# Mutating an antibody Fv against a bacterial GIY-YIG domain-containing protein

The target was a bacterial GIY-YIG domain-containing protein: MTTRFYYTYVLRSLRDGKLYIGSTGDLKKRLREHQRGGNTSTARRLPFELAFYEAFSTQLDAQRRERYFKTSKGKTTLRQMLKEYLRGAAE

The starting antibody Fv was: VH: QVQLVQSGAEVKKPGASVKVSCKGSGYTYNLKAMHWVRQAPGQRLEWIGEIVFFFSYARYNQKFKGRVTLTVDISASTAYMELSSLRSEDTAVYYCARKREIRTGLAIWGQGTLVTVSS VL: DVVMTQSPLSLPVTPGEPASISCRSSQSLYDSDLGNLLNWYLQKPGQSPQLLIYGASKRASGVPDRFSGSGSGTDFTLKISRVEAEDVGVYYCMQDLDVPYTFGQGTKVEIK

Folding the sequences together gives this model.
Amino acid sequence: MTTRFYYTYVLRSLRDGKLYIGSTGDLKKRLREHQRGGNTSTARRLPFELAFYEAFSTQLDAQRRERYFKTSKGKTTLRQMLKEYLRGAAE
Amino acid sequence: QVQLVQSGAEVKKPGASVKVSCKGSGYTYNLKAMHWVRQAPGQRLEWIGEIVFFFSYARYNQKFKGRVTLTVDISASTAYMELSSLRSEDTAVYYCARKREIRTGLAIWGQGTLVTVSS
Amino acid sequence: DVVMTQSPLSLPVTPGEPASISCRSSQSLYDSDLGNLLNWYLQKPGQSPQLLIYGASKRASGVPDRFSGSGSGTDFTLKISRVEAEDVGVYYCMQDLDVPYTFGQGTKVEIK
Repeated sequence: MTTRFYYTYVLRSLRDGKLYIGSTGDLKKRLREHQRGGNTSTARRLPFELAFYEAFSTQLDAQRRERYFKTSKGKTTLRQMLKEYLRGAAE
Repeated sequence: QVQLVQSGAEVKKPGASVKVSCKGSGYTYNLKAMHWVRQAPGQRLEWIGEIVFFFSYARYNQKFKGRVTLTVDISASTAYMELSSLRSEDTAVYYCARKREIRTGLAIWGQGTLVTVSS
Repeated sequence: DVVMTQSPLSLPVTPGEPASISCRSSQSLYDSDLGNLLNWYLQKPGQSPQLLIYGASKRASGVPDRFSGSGSGTDFTLKISRVEAEDVGVYYCMQDLDVPYTFGQGTKVEIK
């Protein structure tokens, strides 16, 4: 058993307002990579804020959760989970 | 309804530092990101940088990187801009500004803070 | 850095006349998701800048309909259909496509 967690995370672009979903074993490092433009999927959409994350004791569970959130059902679930956050972000 | 209120005018000598505050008020408690813009007398507006309140991540105009530091105090709804190693050409009115909505321009501006750098 | 060039730099007007201000960028400001990332601001004497137009053509909240923006790519225009005395000040275009965001030189509009 490891003493570390693996994360599924959701960013919101403060440029386009759209979500980005990912997973990582080191959330702080991954966020810095996004913010400095080190990820080609997100570099043009800077800046970001962290909207949500979950921690899992295994990498495979975090990755499975990421894949789920990227499905149509998963995105609908995310929008319900973040209902007030998405509503307030318009201000 | 959202207002940005900046700290008062400052007079500084060359080589000193200045820290300007920008406090958000009104019905919003989440500022998302704050931009900083300055205007020297008779000059165009010049973008300094922006800071995201969550995780205090900042992006800077390269011209100022190394001399400018943007910070935030989320609990106080306040952003700060600190400029070090001041020169006479840093004399300007310094503004904080933000978007009203994510996909728009900078709709909400502070009143400006005059920073004068003189011997 | 994207260079923003305005013309004219000085624009004396008579109240009731139309006014037109040009802004050119050194690179296209078009983004496939966000459209043309060009904003217009008015800075009235002694005041902070105020947003007039964003996305090249979208009027900001509370801005009178006598203000309109047009253009795409590298060429943009702000028009005031009938200038009023309260419209005096310096008009700036700004690109927010690429960091550092940059402003034009300004166009001073004044009553002659």

All structures and binding outcomes here were predicted by computer rather than measured.

## The heavy-chain loops around L14 and D16

The first mutant was H:T28S + H:E101R + H:I102S (H: and L: mark the antibody's heavy and light chains, target residues have no prefix, and each chain is numbered sequentially). H:T28 and H:E101 had no lasting contact with the target, whereas H:I102 in CDR-H3 lay against R12, L14, R15 and G17. The starting sequence was predicted to be by far the better binder, and it remained the working design. The mutant could not be placed reliably on the target. Losing the isoleucine's nonpolar bulk was a plausible cause, although the other mutations could have contributed.

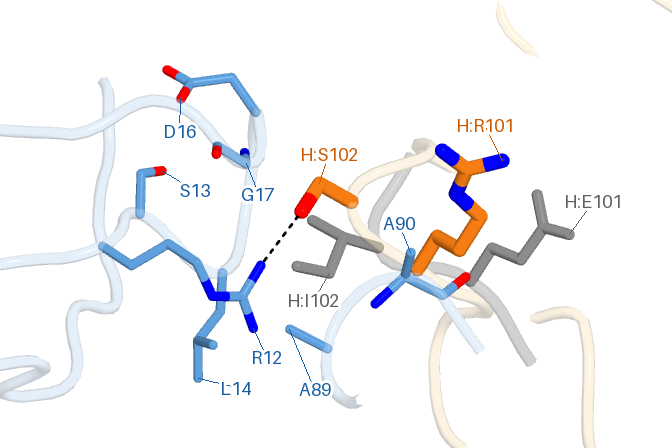
H:I102S and H:E101R near R12, L14, G17 and A90, with old side chains in gray, new ones in orange and target residues in blue. Only one of the repeated predictions is pictured each time, with dashes for its possible hydrogen bonds; the discussion ignores those that don't recur across predictions.

In H:A33E + H:R103G + L:D33G, the original H:A33 had only grazed L14. H:R103 had rested on D16 and hydrogen-bonded to its backbone, close to the like-charged K18, while L:D33 had formed a salt bridge with K18, close to the like-charged D16. In the model, this combination appeared to leave the antibody far worse at binding. No dependable complex emerged. The glycines may have stripped away polar contacts and loosened their loops, and glutamate may have been a poor neighbor for the nonpolar L14.

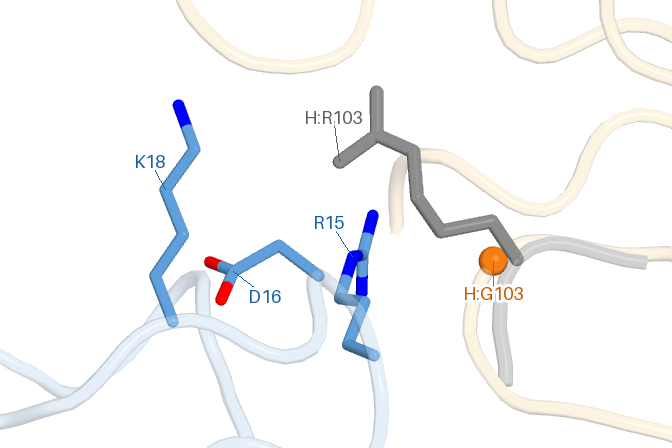
H:R103G beside target residues R15, D16 and K18.

Next came H:V52L + H:F54K in CDR-H2. H:V52 had sat against L14, P47 and E49, and H:F54 had brushed E49 and L50. Predicted binding was greatly diminished by the pair, and the bound arrangement became uncertain. Leucine might have crowded a space sized for valine, but its effect could not be separated from that of trading an aromatic ring for a charge.

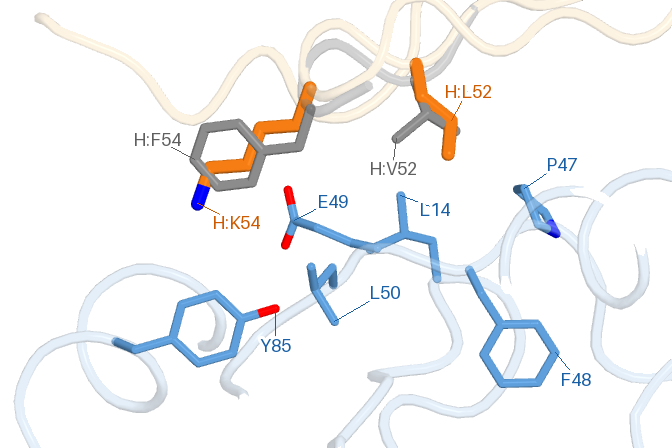
H:V52L and H:F54K with L14, P47, E49 and L50.

## Charged side chains facing R15, L46 and E49

The mutant H:K32T + H:E101D + L:D33R altered three charged residues. H:K32 had contacted L14 and formed a salt bridge with E49, L:D33 had paired with K18, and H:E101 had lacked a regular partner. Modelled binding suffered. H:T32 scarcely reached L14, and H:D101 only skimmed E91. L:R33 made a salt bridge with D16 but also pressed against the positive R45. Meanwhile, H:I102 lost its packing with R12, as did H:R103 with D16. The new charge pair apparently could not repay these scattered losses.

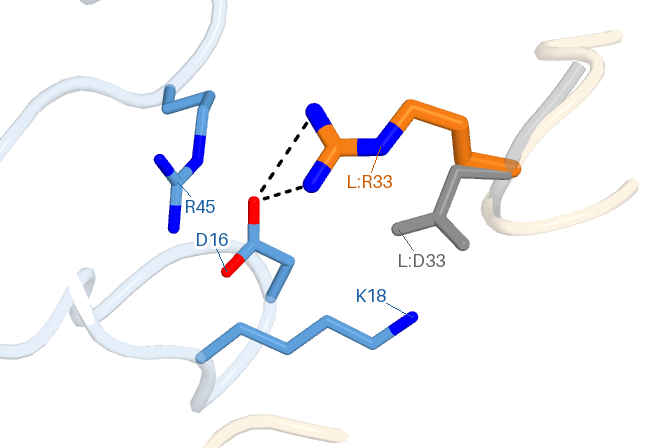
L:D33R among D16, K18 and R45.

The single mutation H:R59K kept the positive charge of a CDR-H2 residue that leaned on L46. The working design was predicted to remain the better binder. Lysine hardly met L46, and a new hydrogen bond from L:Y101 to R15 did not compensate. This suggested that arginine's reach and broad, flat end mattered here beyond its charge.

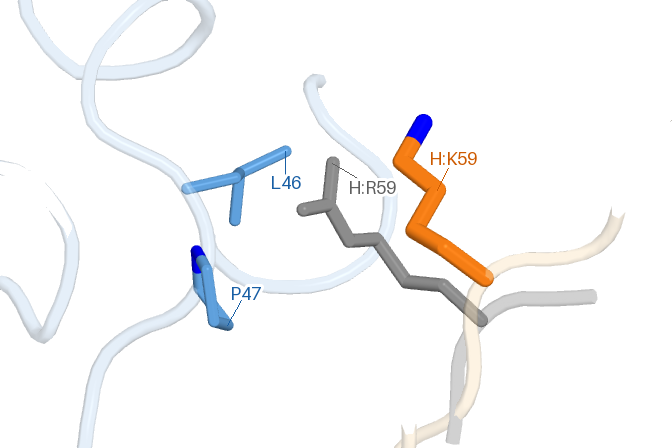
H:R59K next to L46 and P47.

In H:Y29S + H:K32R + L:L97D, the old H:Y29 had made no persistent contact, H:K32 had engaged L14 and E49, and L:L97 had a backbone hydrogen bond to R15. In the model, the antibody came out better at binding, and this mutant became the working design. L:D97 kept the backbone bond and added salt bridges to R15 and R44. L:D31 also paired with R15, although L:D96 lost its backbone bond there. H:R32 lay against L14 and A89 without the E49 bridge, and H:S29 stayed clear of the target. More negative charge around R15 was a likely benefit, though this mutant alone could not establish that.

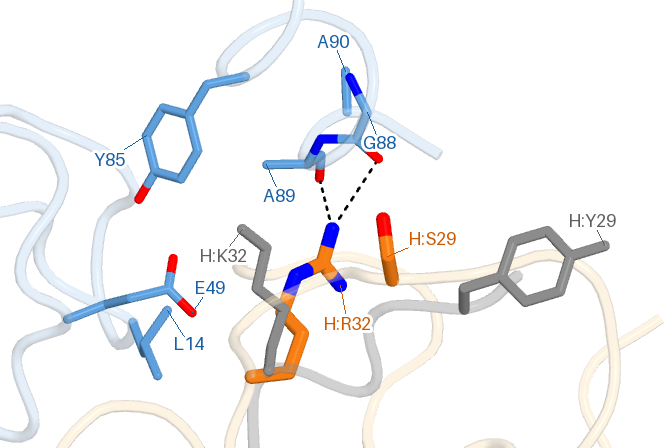
H:K32R and H:Y29S near L14, E49, Y85 and A89.

## CDR-H2 and CDR-L1

The pair H:R59W + L:D33Q followed. In the working design, H:R59 touched L46 and hydrogen-bonded to its backbone, and L:D33 still paired with K18. Computed binding was sharply reduced, and the model found no trustworthy placement. A rigid tryptophan may have fitted badly beside L46, and neutral glutamine could not have preserved the salt bridge.

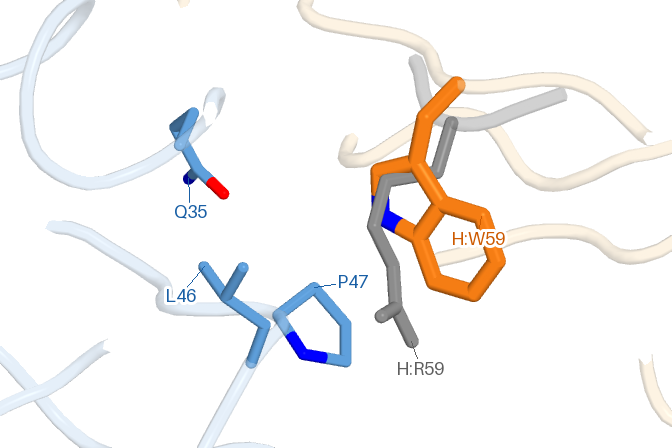
H:R59W, laid onto the earlier design's pose, with Q35, L46 and P47.

Of the residues changed in H:N30D + H:Y57V + L:L37G, H:Y57 had lain against Q35 and R36 on a target helix, L:L37 had grazed R15, and H:N30 had held no stable contact. Predicted binding suffered badly. H:V57 touched Q35 but not R36, and neither H:D30 nor L:G37 engaged the target. H:F54 gained contact with E49, while the salt bridge from L:D31 to R15 disappeared. Reduced coverage of the helix and a less well supported CDR-L1 were both possible causes.

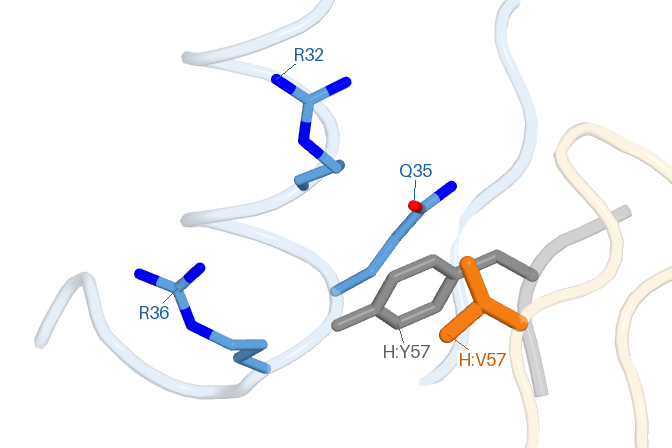
H:Y57V facing target residues R32, Q35 and R36.

L:L37A shortened the same leucine at the edge of R15, this time on its own. The working design was expected to bind better than this mutant. Alanine made no lasting contact, and again H:F54 gained E49 while L:D31 lost its bridge to R15. Since that loss accompanied both small replacements, the leucine probably helped position the charge pair despite having little direct contact itself.

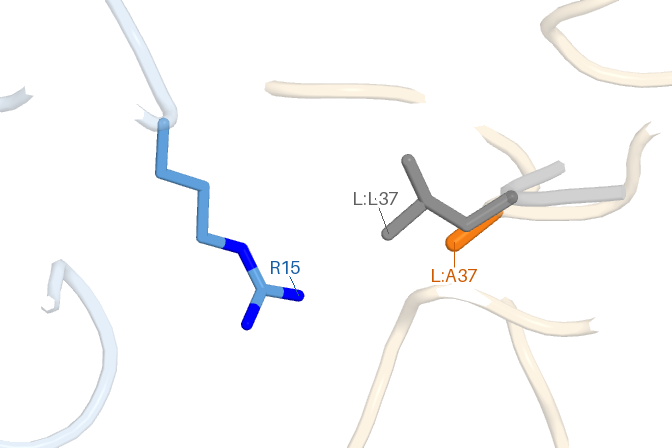
L:L37A beside R15.

H:F55D put a small acid in place of a ring that had rested against the target's L31 and L50. In the model, it left the antibody better at binding, and it was carried into the working design. H:D55 gave up those nonpolar contacts and hydrogen-bonded to Q35, while H:R59 lost its bond to the L46 backbone. A polar partner for the glutamine's amide seemed to be worth more here than the hydrophobic contact.

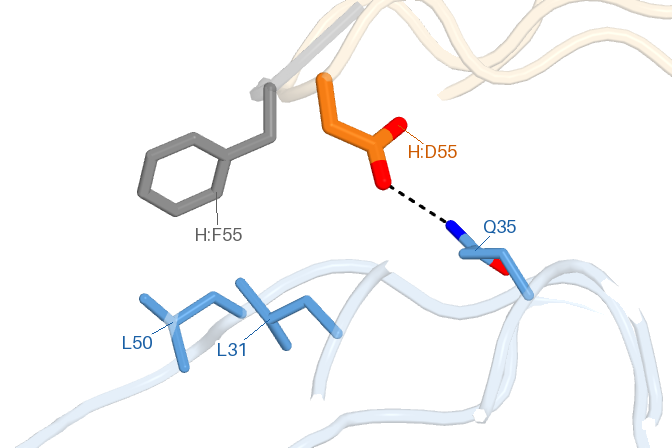
H:F55D with target residues L31, Q35 and L50.

H:V52M lengthened the side chain seated against L14 and P47. Predicted binding was greatly diminished by it. Methionine still touched both residues, but the antibody shifted on the target. H:E50 lost contact with P47, H:I102 lost R15, and H:K99 lost a hydrogen bond to the L14 backbone. Together with the earlier mutant containing H:V52L, this suggested a tight space where a larger side chain disturbed the surrounding interface.

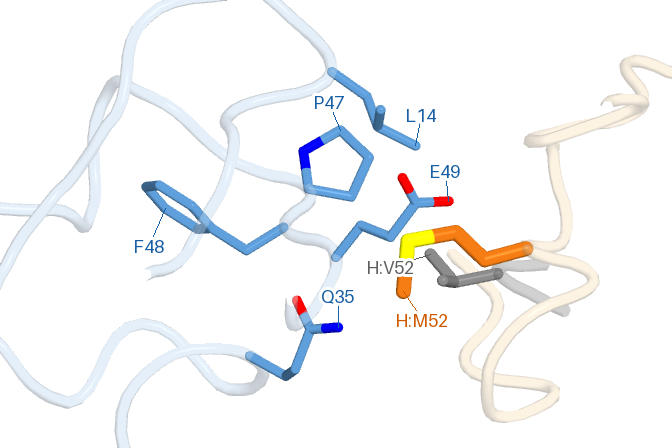
H:V52M near L14, Q35, P47 and E49.

## The CDR3 loops beside R15 and D16

L:D97L restored the starting residue where aspartate now held R15 through both a backbone hydrogen bond and a salt bridge. Modelled binding suffered. Leucine retained only the backbone bond, and added contacts from H:R32 to A89 and H:E101 to A90 did not make up the difference. By isolating this position, the reversal supported the idea that an acid suited the surroundings of R15.

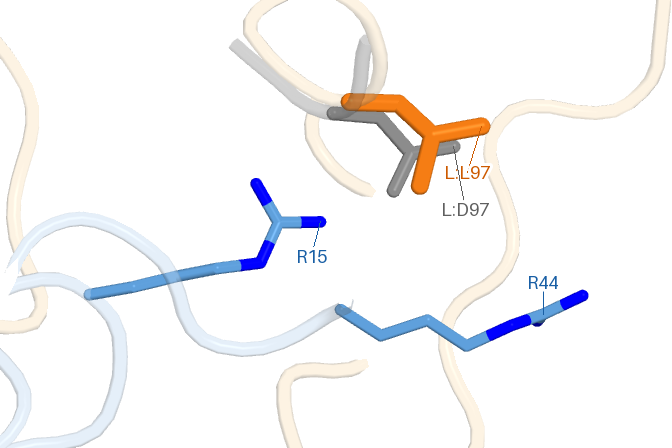
L:D97L beside R15 and R44.

Before H:Y57T + H:R103E, H:Y57 had contacted Q35 and P47 and hydrogen-bonded to the Q35 backbone, while H:R103 had held D16 in a similar way. The working design was predicted to be much the better binder. The mutant had no reliable bound structure. Although glutamate removed a positive charge near K18, the shorter replacements may have failed to reach the target's backbone. Neither mutation was tested alone.

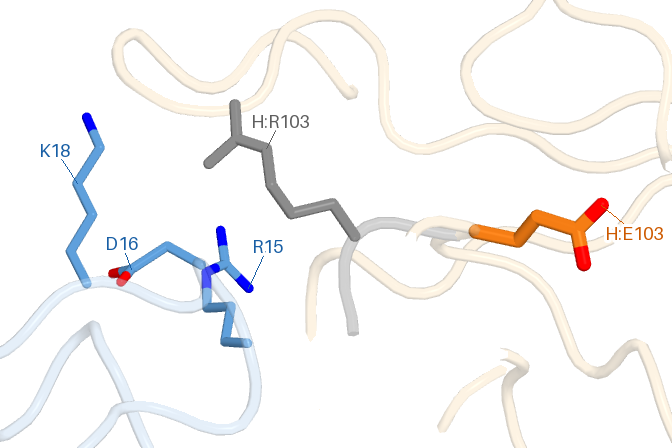
H:R103E, laid onto the earlier design's pose, with R15, D16 and K18.

L:D97E + L:D98G changed the aspartate paired with R15 and a neighbor that had no regular target contact. In the model, the antibody appeared about as good at binding as before, and the working design was kept. L:E97 retained the backbone bond without the salt bridge, L:G98 stayed out of contact, and H:Y27 picked up E91. Negative charge near R15 may therefore have mattered more than one exact bridge, though the accompanying glycine clouded the comparison.

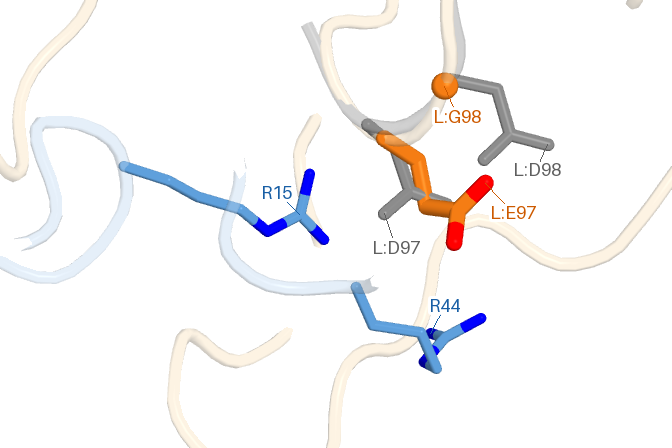
L:D97E and L:D98G near R15 and R44.

## The surface around L14 and P47

H:A33L + L:D96P replaced residues that had only faintly touched L14 and R15, respectively. Predicted binding was enhanced, and the pair joined the working design. H:L33 settled against L14 and P47, while L:P96 remained at the fringe of R15. H:R32 gained a hydrogen bond to the Y85 backbone, and H:I102 reached D16. Leucine plausibly filled spare room on a nonpolar patch, but proline might also have helped by stiffening CDR-L3.

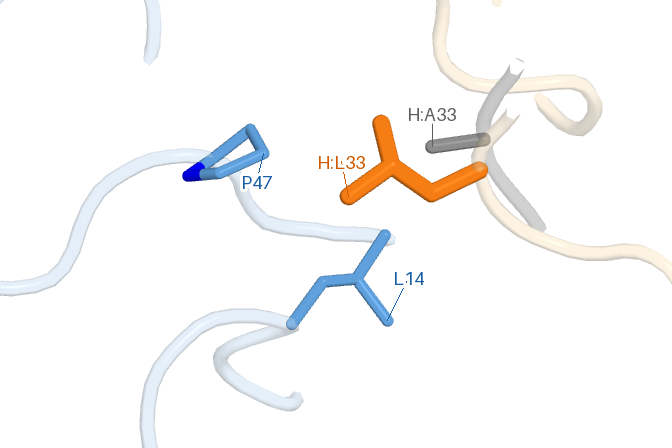
H:A33L with L14 and P47.

In H:R32T + H:E50R + H:R103Y, all three outgoing residues had been in contact. H:R32, though near the positive R12, had touched L14, paired with E49 and bonded to the Y85 backbone. H:E50 had lain against P47, and H:R103 had held D16. Computed binding suffered severely, and the model could not settle on a complex. Lost polar contacts or the reversed charge beside P47 could have been responsible.

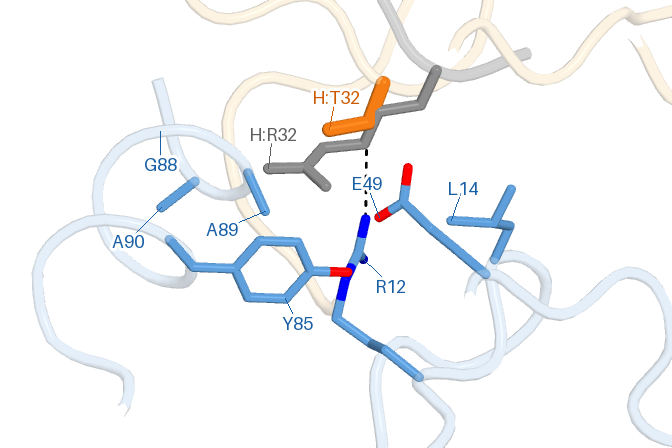
H:R32T among R12, L14, E49 and Y85.

## The interface as a whole

The best design carried H:Y29S + H:K32R + H:A33L + H:F55D + L:D96P + L:L97D. Its interface was modelled with confidence, and it was predicted to bind far better than the start.

Its sequence was: VH: QVQLVQSGAEVKKPGASVKVSCKGSGYTSNLRLMHWVRQAPGQRLEWIGEIVFFDSYARYNQKFKGRVTLTVDISASTAYMELSSLRSEDTAVYYCARKREIRTGLAIWGQGTLVTVSS VL: DVVMTQSPLSLPVTPGEPASISCRSSQSLYDSDLGNLLNWYLQKPGQSPQLLIYGASKRASGVPDRFSGSGSGTDFTLKISRVEAEDVGVYYCMQPDDVPYTFGQGTKVEIK

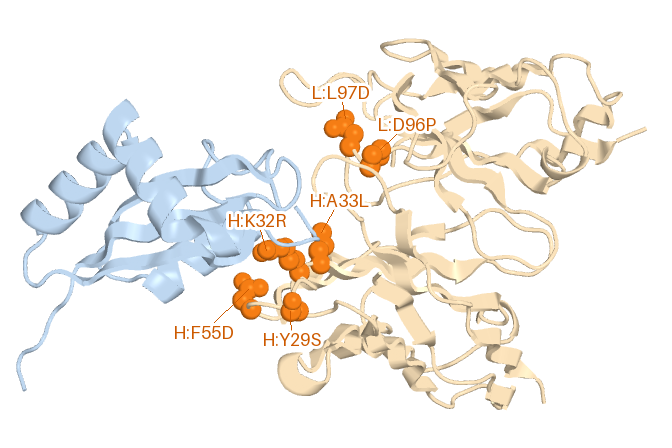
The whole final complex, with the target in pale blue, the antibody in pale orange and side chains that differ from the start as orange spheres.

The predictions favored closely fitted nonpolar side chains around L14 and P47, supplied by H:V52, H:L33 and, on the L14 side, H:I102. The evidence was clearest for keeping H:V52 compact, since the other two changed only alongside other mutations. Near R15, they favored an acid at L:97, with L:L37 apparently supporting the salt bridge from L:D31. Toward Q35, they preferred aspartate to phenylalanine at H:55, and beside L46, arginine to lysine at H:59.

The favored design also used long side chains to reach the target's backbone, with H:R32 bonding to Y85, H:Y57 to Q35 and H:R103 to D16, and it kept the acidic L:D33 opposite K18. Support for these came only from combined mutations. Overall, the predictions argued against enlarging H:V52, trimming L:L37 or making L:97 nonpolar and, less directly, against shortening the backbone-binding residues or putting serine at H:102 or glutamate at H:33, beside L14.